# Fitting a nanobody to the helices of a 2'-5' RNA ligase

The helical face of this 2'-5' RNA ligase, from an uncultured Gammaproteobacteria bacterium, mixes oily side chains with lysines, arginines and aspartates. A binder has to cover the oily patches without stranding the polar groups beside them. Here the binder is a 118-residue nanobody. The structures are models, so every effect on binding is a prediction and none is a measurement.

Target sequence: MNNTPKSFYVLYPKDKKIKDTLNAIKILSDNSQRTAAHITVRGPYSKKLTKSIVDAYSKDIANTSLHFSEVANFFDCGQNTVFFKCDDNEKLRKIWKKKGYKDFKPHITLYNGTDEVFAKKLFERLQQNFKSFDFKVDRLSFLESKSSDDMDFYRPKIETRLG

Starting nanobody: QVKLEESGGGLVQAGGSLRLSCAASGSLSDFFNVGWFRQAPGKEREFVADILGINGRTYYADSVKGRFTIYRDNYKNTVYLQMNSLKPEDTAVYYCNALDLLYLGFYWGQGTQVTVSS

Here is the predicted structure of the unmutated complex.
């Protein structure tokens, strides 16, 4: 049994319109969704970054505009995952270390579930209607889980206020 | 720019029914979703019902589940909210809402008043 807390470091968009839109896509795609739309920058790992390192990273990344010009999927890997792929960014590259990834692949997951037909339709719809957008970073946010697979994230509901 | 226009509100006695309409100036098929929210005086706006463009899947707030039905008519370019077994607590201004993926934003109607008398 693993009781060691896991640490995540994530970015949320500063722009309310972008934030609300991305969250709506996530919740409406899967109403069991447990997290707000985000870019995972680091984690999950057992070891926390020190406060001075977190403050330095947050200062360096704050107000950076991250550009998203592509919707992508992991269908060829047998996963029903649809996400916005983040374009390369030098500031983000310096701090990005998501567990399980060998290469720099920042992204915003929109759907990762069991409904293959829905995932394919979502990808097609987004690809057809997608307009590139900028994600202006607010700050580096720290999240913590008390078990290996259990996270105490904000859980948006279908009833999330919009507007 | 797309405009959403609600209609069908009014005064009804408890236990009665109303059908709200949300008509769009553009194609409803271009939205990710179309839905209904409501706001009673002095309260926060709350979600009521939603229908997805992709597959027609519907979602309902617990407070209206089993009483309200949302459905889409693509030929009339309109989303409907059939409200049955209405209660005084359903009294609110009802807003149509749609998410536009092209501009990554929401469109809102001006609202239609529903008043349920006891």
């Amino acid at each position: 049994m693993n009781n060691t807390p896991k640490s995540f470091y994530v970015l949320y968009p500063k722009d309310k319109k972008i934030k609300d839109t991305l969250n709506a896509i996530k919740i409406l795609s899967d109403n069991s969704q447990r997290t707000a739309a985000h870019i995972t920058v680091r984690g999950p790992y057992s070891k926390k970054l020190t406060k001075s390192i977190v403050d330095a990273y947050s200062k360096d990344i704050a107000n950076t505009s991250l550009h998203f010009s592509e919707v992508a999927n992991f269908f060829d890997c047998g996963q029903n995952t649809v996400f916005f792929k983040c374009d390369d960014n030098e500031k983000l590259r310096k701090i990005w270390k998501k567990k399980g990834y060998k290469d720099f692949k920042p992204h915003i997951t929109l759907y990762n579930g069991t409904d293959e037909v829905f995932a394919k339709k979502l990808f097609e719809r987004l690809q057809q209607n997608f307009k590139s957008f900028d994600f202006k970073v607010d700050r580096l946010s720290f999240l913590e889980s008390k078990s290996s697979d259990d996270m105490d994230f904000y859980r948006p509901k279908i009833e999330t206020r919009l507007g | 720019q797309v405009k959403l226009e609600e209609s069908g509100g009014g005064l009804v006695q408890a236990g009665g029914s109303l059908r709200l309409s949300c008509a769009a100036s553009g194609s409803l098929s271009d939205f990710f979703n179309v839905g209904w929210f409501r706001q009673a005086p002095g309260k926060e706006r709350e979600f009521v019902a939603d229908i997805l463009g992709i597959n027609g899947r519907t979602y309902y707030a617990d407070s209206v589940k089993g009483r309200f039905t949302i459905y889409r008519d693509n030929y009339k370019n309109t989303v409907y909210l059939q409200m049955n077994s209405l209660k005084p607590e359903d009294t609110a201004v009802y807003y149509c809402n749609a998410l536009d993926l092209l501009y990554l934003g929401f469109y809102w109607g001006q609202g239609t008043q529903v008043t349920v008398s006891s």

Both chains are numbered sequentially, without antibody numbering. The site includes helical target residues from K17 to S29 and from F118 to N129. The nanobody meets it with its three binding loops, CDR1, CDR2 and CDR3, while its framework touches the target's C-terminal tail.

All substitutions are in the nanobody. Each mutant is made from, and compared with, the template: the best design so far.

## F32Y, Y59W, L99Y and F106R

In CDR1, F32 rests on target I25, L28 and L122. CDR2's Y59 touches target L28 and N31 and hydrogen-bonds to the L28 backbone. In CDR3, L99 meets target T21, and F106 covers target D20, A24 and L162.

The mutant is predicted to bind far worse and has no reliable pose. Added bulk and polarity may disrupt the packing, but no single substitution can be blamed.

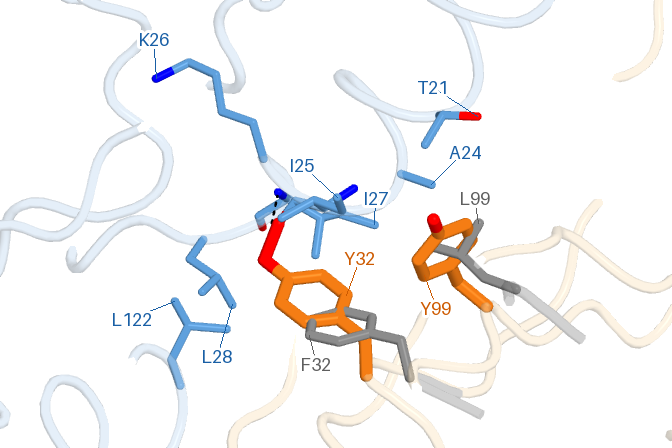
F32Y and L99Y near target T21, I25, L28 and L122, with old side chains gray, new ones orange and target residues blue. Dashes in these pictures mark polar contacts in a single prediction; the text goes by what most predictions agree on, which may be fewer bonds.

## L102S

L102, in CDR3, only grazes target N129 and K131.

With serine, the nanobody is predicted to bind better, and L102S enters the template. S102 is just as lightly engaged, but its neighbor Y103 now packs against target K17. A small polar residue probably suits this polar edge and may let the loop settle.

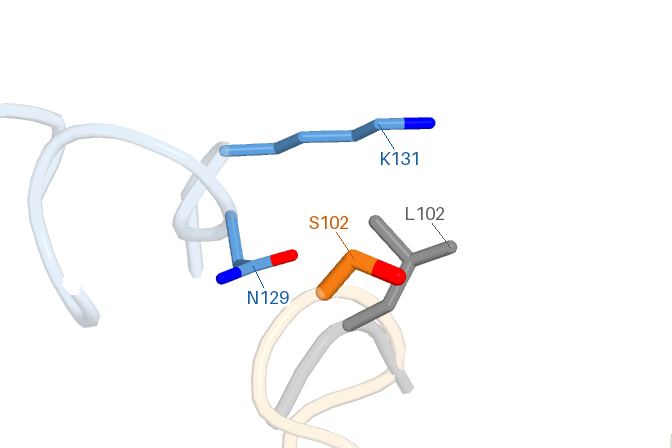
L102S beside target N129 and K131.

## F32Y, L99I, L101W and L104V

F32 and L99 lie along the target's T21–L28 stretch. In CDR3, L101 touches target I25, R125 and L126, while L104 contacts target T21 and F133 and hydrogen-bonds to T21 through its backbone.

Predicted binding is far worse, with no dependable placement on the target. F32Y appears in both failed combinations, and its hydroxyl may fit poorly among oily residues, but it is never tested alone.

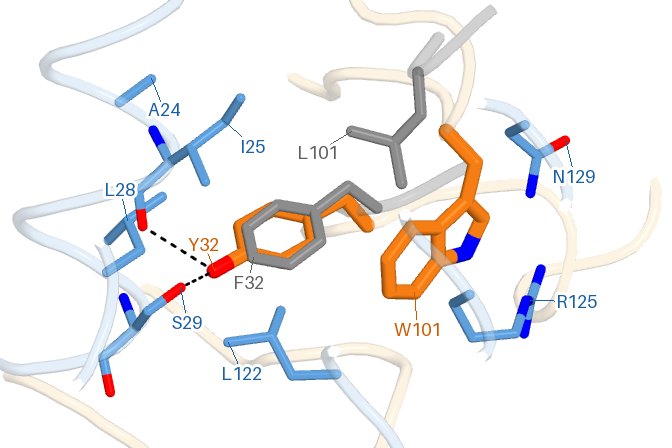
F32Y and L101W near target I25, L28, L122 and R125.

## D50Y

D50, in CDR2, sits against target L28.

This mutant is predicted to bind worse. Y50 packs on I158 in the target's tail instead. Although G53 gains a backbone hydrogen bond to target R125, L52 loses target F118 and F106 loses target A24. The large ring plausibly nudges the nanobody off the helices.

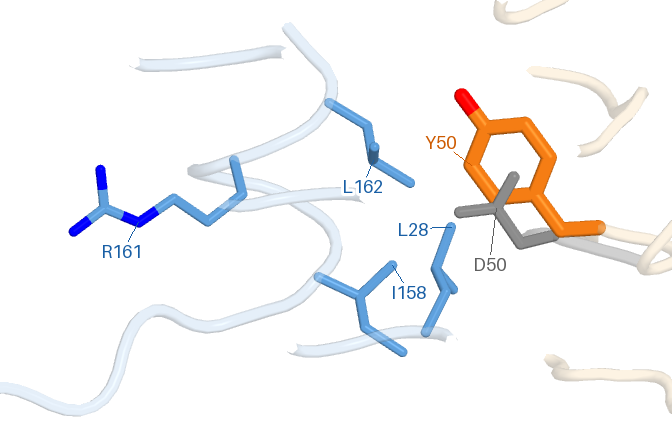
D50Y with target L28, I158, R161 and L162.

## N55D

CDR2's N55 lies against target F118.

The model predicts better binding, so N55D joins L102S in the template. D55 keeps the F118 contact, and R57 now shares it. L101 also reaches target N129, and F106 reaches target R161. No salt bridge appears for D55, so its charge may act indirectly, perhaps by steadying the nanobody's own R57.

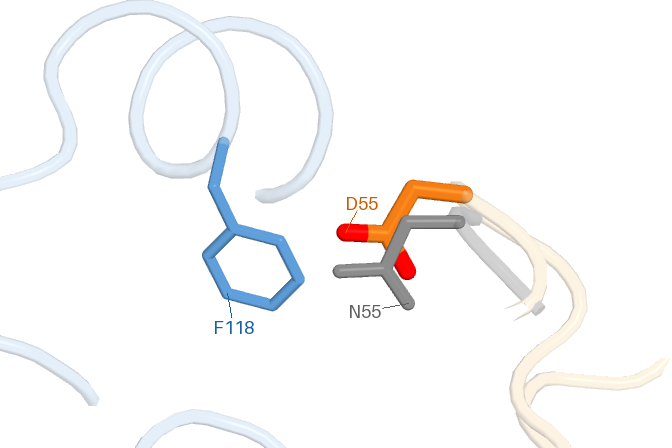
N55D next to target F118.

## D30S

D30, in CDR1, brushes target N129.

Predicted binding is about the same, and the template keeps D30. Serine makes the same faint contact, while L101 lets go of target N129 and F106 of target R161. The charge here seems to contribute little.

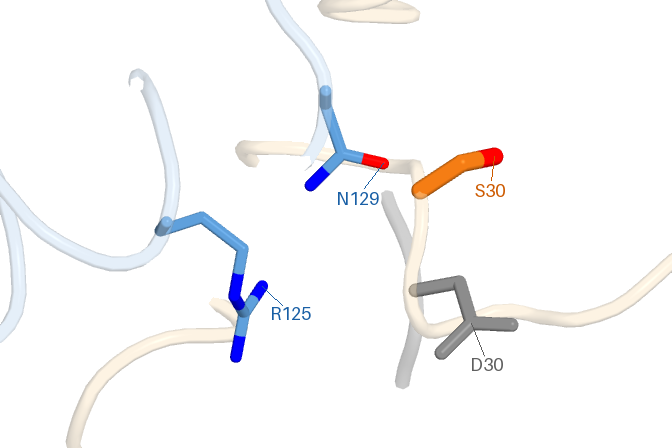
D30S near target R125 and N129.

## S102D

S102 lies at the fringe of CDR3's contacts, skimming target N129 and K131.

Aspartate is predicted to bind worse. It forms no salt bridge with K131. F106 picks up target D20, but F37, D50 and Y59 lose contacts with the target's tail, including D50's salt bridge to R161. The local contacts do not explain this, but a nearby lysine evidently does not guarantee that an acid will help.

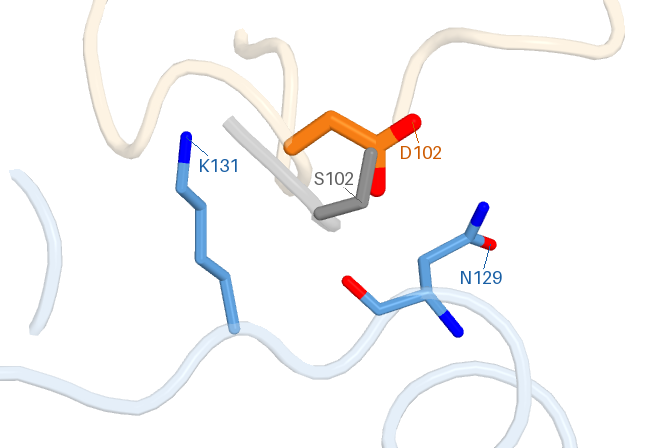
S102D beside target N129 and K131.

## F106I

The CDR3 ring of F106 spans target A24 and the tail residues R161 and G163.

The nanobody is predicted to bind far worse, and no trustworthy pose emerges. Isoleucine is also hydrophobic, so the likely problem is shape: a shorter, branched side chain cannot replace a broad, flat ring.

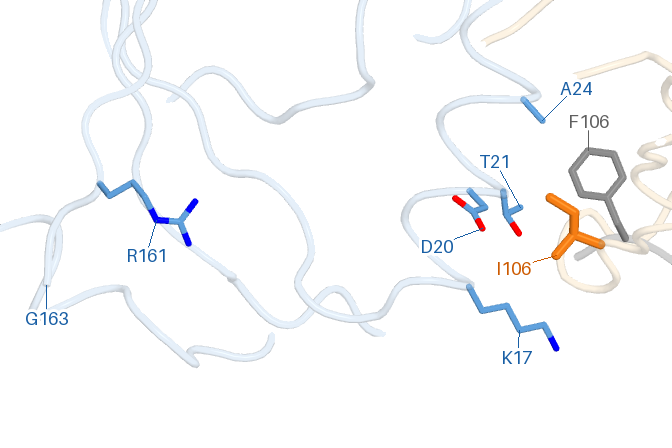
F106I near target D20, A24, R161 and G163.

## G53Y

G53, in CDR2, makes only glancing contact with target R125.

The prediction hardly moves, and the substitution is not kept. Tyrosine touches R125 no more firmly, and F106 loses target R161. The position seems to have spare room, probably facing solvent.

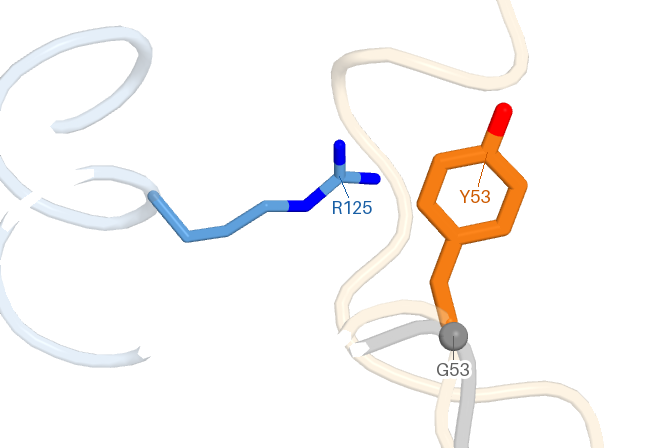
G53Y beside target R125.

## S29N

The nanobody's S29, in CDR1, hydrogen-bonds to target R125 through its backbone.

The mutant is predicted to bind about as well as the template, which stays as it is. N29 only brushes R125, so this particular bond appears dispensable.

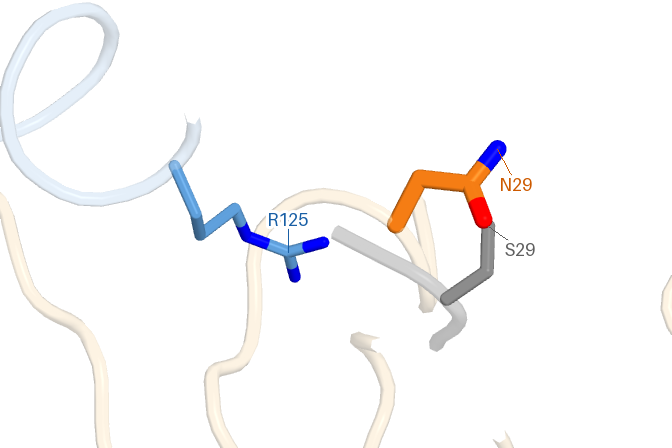
Nanobody S29N next to target R125.

## N97S

At the base of CDR3, N97 lightly touches target R161 and G163.

Serine is predicted to bind worse. It has no steady target contact, and F37, F47 and D50 lose their packing on target R161, I158 and L28, respectively. Asparagine may matter by supporting the nanobody surface around it.

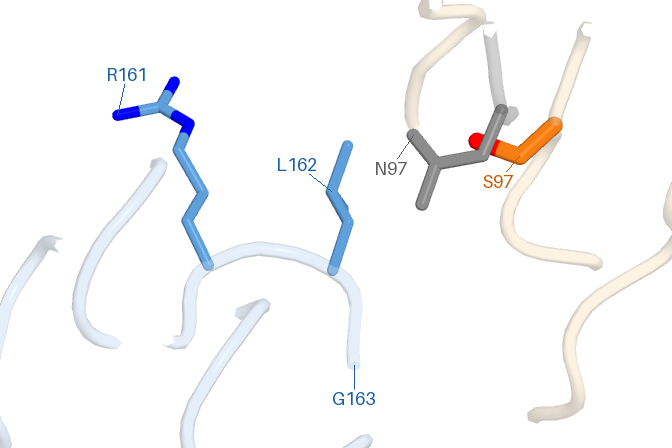
N97S near target R161, L162 and G163.

## L52F, Y103D, L104S and G105Q

CDR2's L52 bridges target L28 and F118. In CDR3, Y103 and L104 make backbone hydrogen bonds to target K17 and T21, respectively, and pack against them, with L104 also reaching target F133. G105 skims target K17 and T21.

Together these substitutions give far worse predicted binding and no convincing pose. Stripping hydrophobic surface from CDR3 is a plausible cause, though crowding at position 52 or lost flexibility at 105 could contribute.

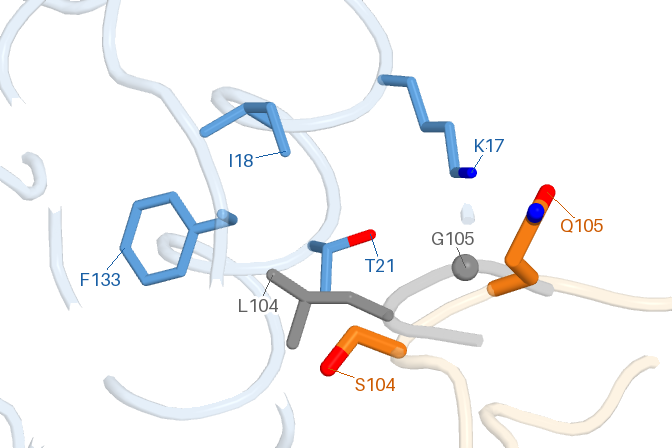
L104S and G105Q near target K17, I18, T21 and F133, with the mutant superposed on the template's pose.

## D50A

In the current template, CDR2's D50 touches target L28 and forms a salt bridge with target R161.

Alanine leaves predicted binding essentially unchanged and is not adopted. The salt bridge goes, as do contacts with target I158 and R57's hydrogen bond to the target S29 backbone, while F106 gains target D20. Taken with D50Y, this suggests that avoiding bulk matters more here than keeping the charge.

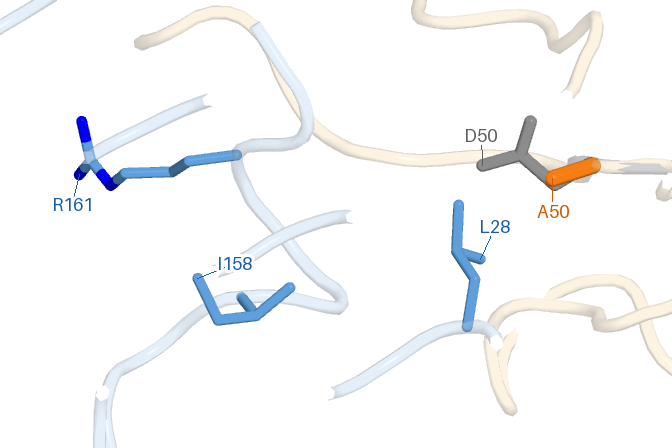
D50A with target L28, I158 and R161.

## N33L

N33, in CDR1, packs against target L28.

With leucine, the mutant is predicted to bind far worse. L33 merely grazes target A24 and L28. D50 loses target L28, L101 loses target N129, and D55 comes close to the like-charged target D115. An oily neighbor does not always call for an oily partner: leucine probably fits badly here and displaces the surrounding loops.

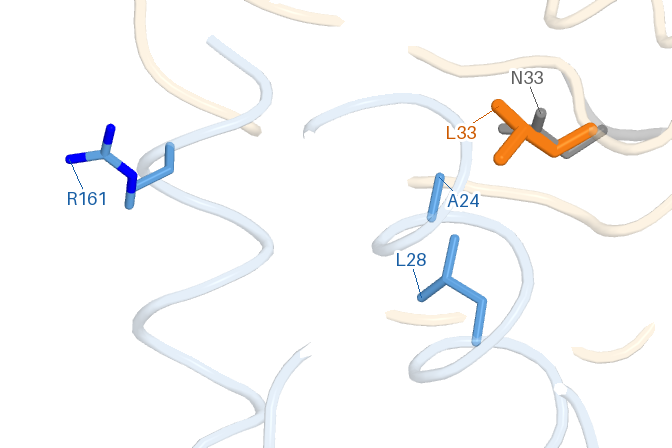
N33L near target A24, L28 and R161.

## L52M

From CDR2, L52 contacts both target L28 and target F118.

Far worse binding is predicted for methionine. M52 keeps L28 but loses F118, as does D55, while F37, F47 and Y59 gain contacts at the end of the target's tail. Leucine's branched shape seems to hold both helical stretches in a way that flexible methionine cannot.

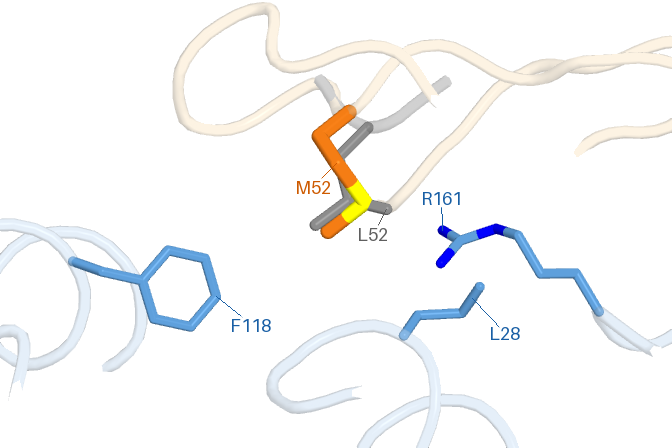
L52M with target L28, F118 and R161.

## D30S, N33S, V34M and G53I

In CDR1, D30 brushes target N129, N33 packs on target L28, and V34 has no steady target contact. CDR2's G53 grazes target R125.

This mutant is predicted to bind better, and all four substitutions pass into the template. S30 packs on target N129, which L101 releases. The backbones of nanobody L28 and S29 gain hydrogen bonds to target R125 and N129, respectively, and L99 reaches target A24. S33 and I53 touch the target only lightly, and M34 makes no steady contact.

CDR1 may have settled into a closer fit. D30S alone made no clear difference earlier, and the others are not isolated, so the credit belongs to the set.

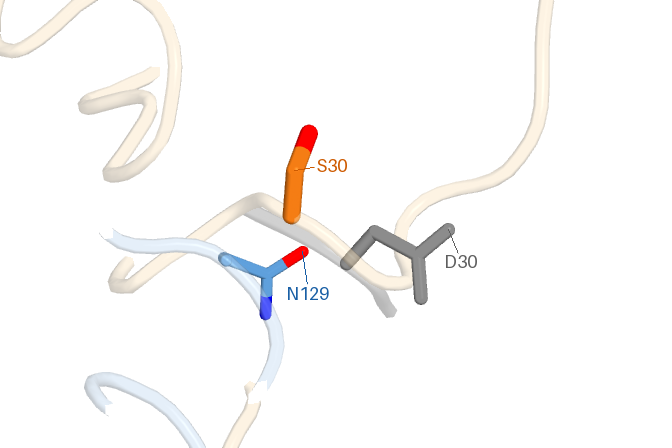
D30S beside target N129, with the earlier nanobody superposed on the mutant's pose.

## L52I, I54G, Y103D and L104F

In CDR2, L52 joins target L28 and F118, while I54 nestles among target F118, K121, L122 and R125. In CDR3, Y103 lies on target K17, and L104 on target I18, T21 and F133.

The combination is predicted to bind far worse, and the pose shifts. F104 reaches further, adding target L22, I25, F84 and F130. However, I52 only skims target L28, G54 has no steady contact, D103 keeps just its backbone bond to K17, and CDR1 loses hydrogen bonds to target R125 and N129. These losses probably outweigh whatever the new ring offers.

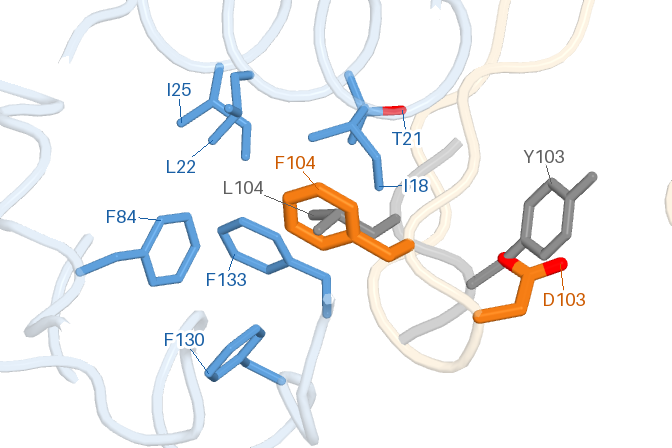
L104F and Y103D, with target I18, T21, L22, I25, F84, F130 and F133.

## Y59F

CDR2's Y59 packs against target L28 and hydrogen-bonds to its backbone.

Predicted binding stays level, and the template retains tyrosine. F59 lacks the hydrogen bond but packs on target L28 and N31, while L101 loses target I25. The ring appears to matter more than its hydroxyl.

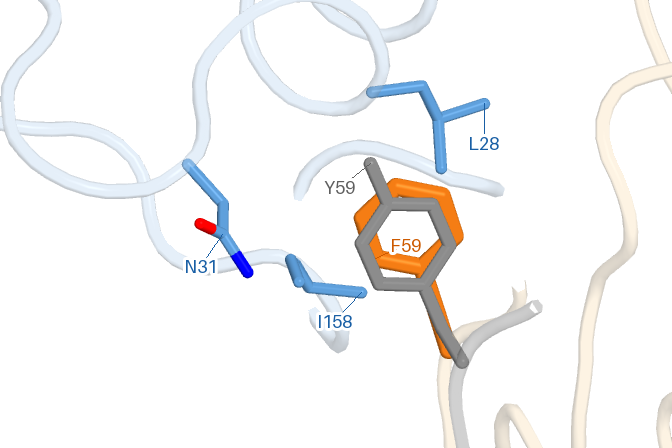
Y59F near target L28, N31 and I158.

## The resulting design

The best design carries D30S, N33S, V34M, G53I, N55D and L102S. It is predicted to bind far better than the starting nanobody, with a confidently modeled interface.

Final sequence: QVKLEESGGGLVQAGGSLRLSCAASGSLSSFFSMGWFRQAPGKEREFVADILIIDGRTYYADSVKGRFTIYRDNYKNTVYLQMNSLKPEDTAVYYCNALDLSYLGFYWGQGTQVTVSS

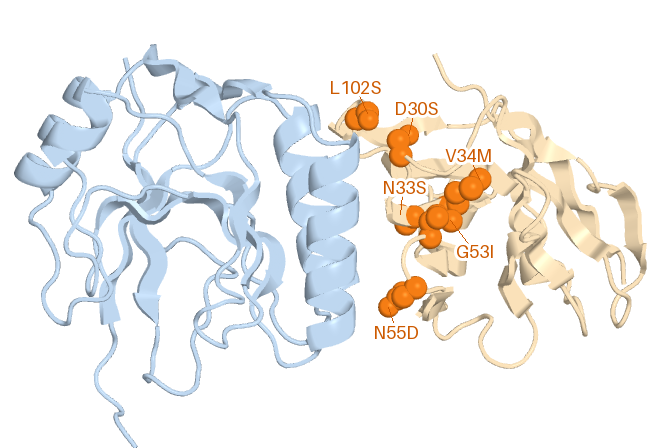
The final complex, with the target pale blue, the nanobody pale orange and side chains that differ from the start shown as orange spheres.

## What this target wants from a binder

The predictions favor a well-shaped hydrophobic core. Nanobody F32, L52, I54, L99 and L101 cover the patch around target I25, L28, F118, L122 and L126, while L104 reaches target I18 and F133 and F106 covers target A24. Single substitutions make the clearest case for leucine at 52 and a flat ring at 106. The others are supported by their contacts and by combined mutants.

Around this core, the models favor backbone hydrogen bonds from CDR1 to target R125 and N129, and from CDR3 to target K17 and T21. They prefer aspartate at 55, near R57 and its salt bridge to target D115. They also prefer asparagine at 97 and a small, neutral polar residue at 102, where serine ends up hydrogen-bonded to the target N129 backbone. Either tyrosine or phenylalanine serves at 59, and positions 29, 30 and 53 appear tolerant.

The predictions argue against bulk at 50, leucine at 33, aspartate at 102 and several simultaneous changes to the core. New contacts with the target's tail appear to be a poor trade for any loosening of the grip on its helices.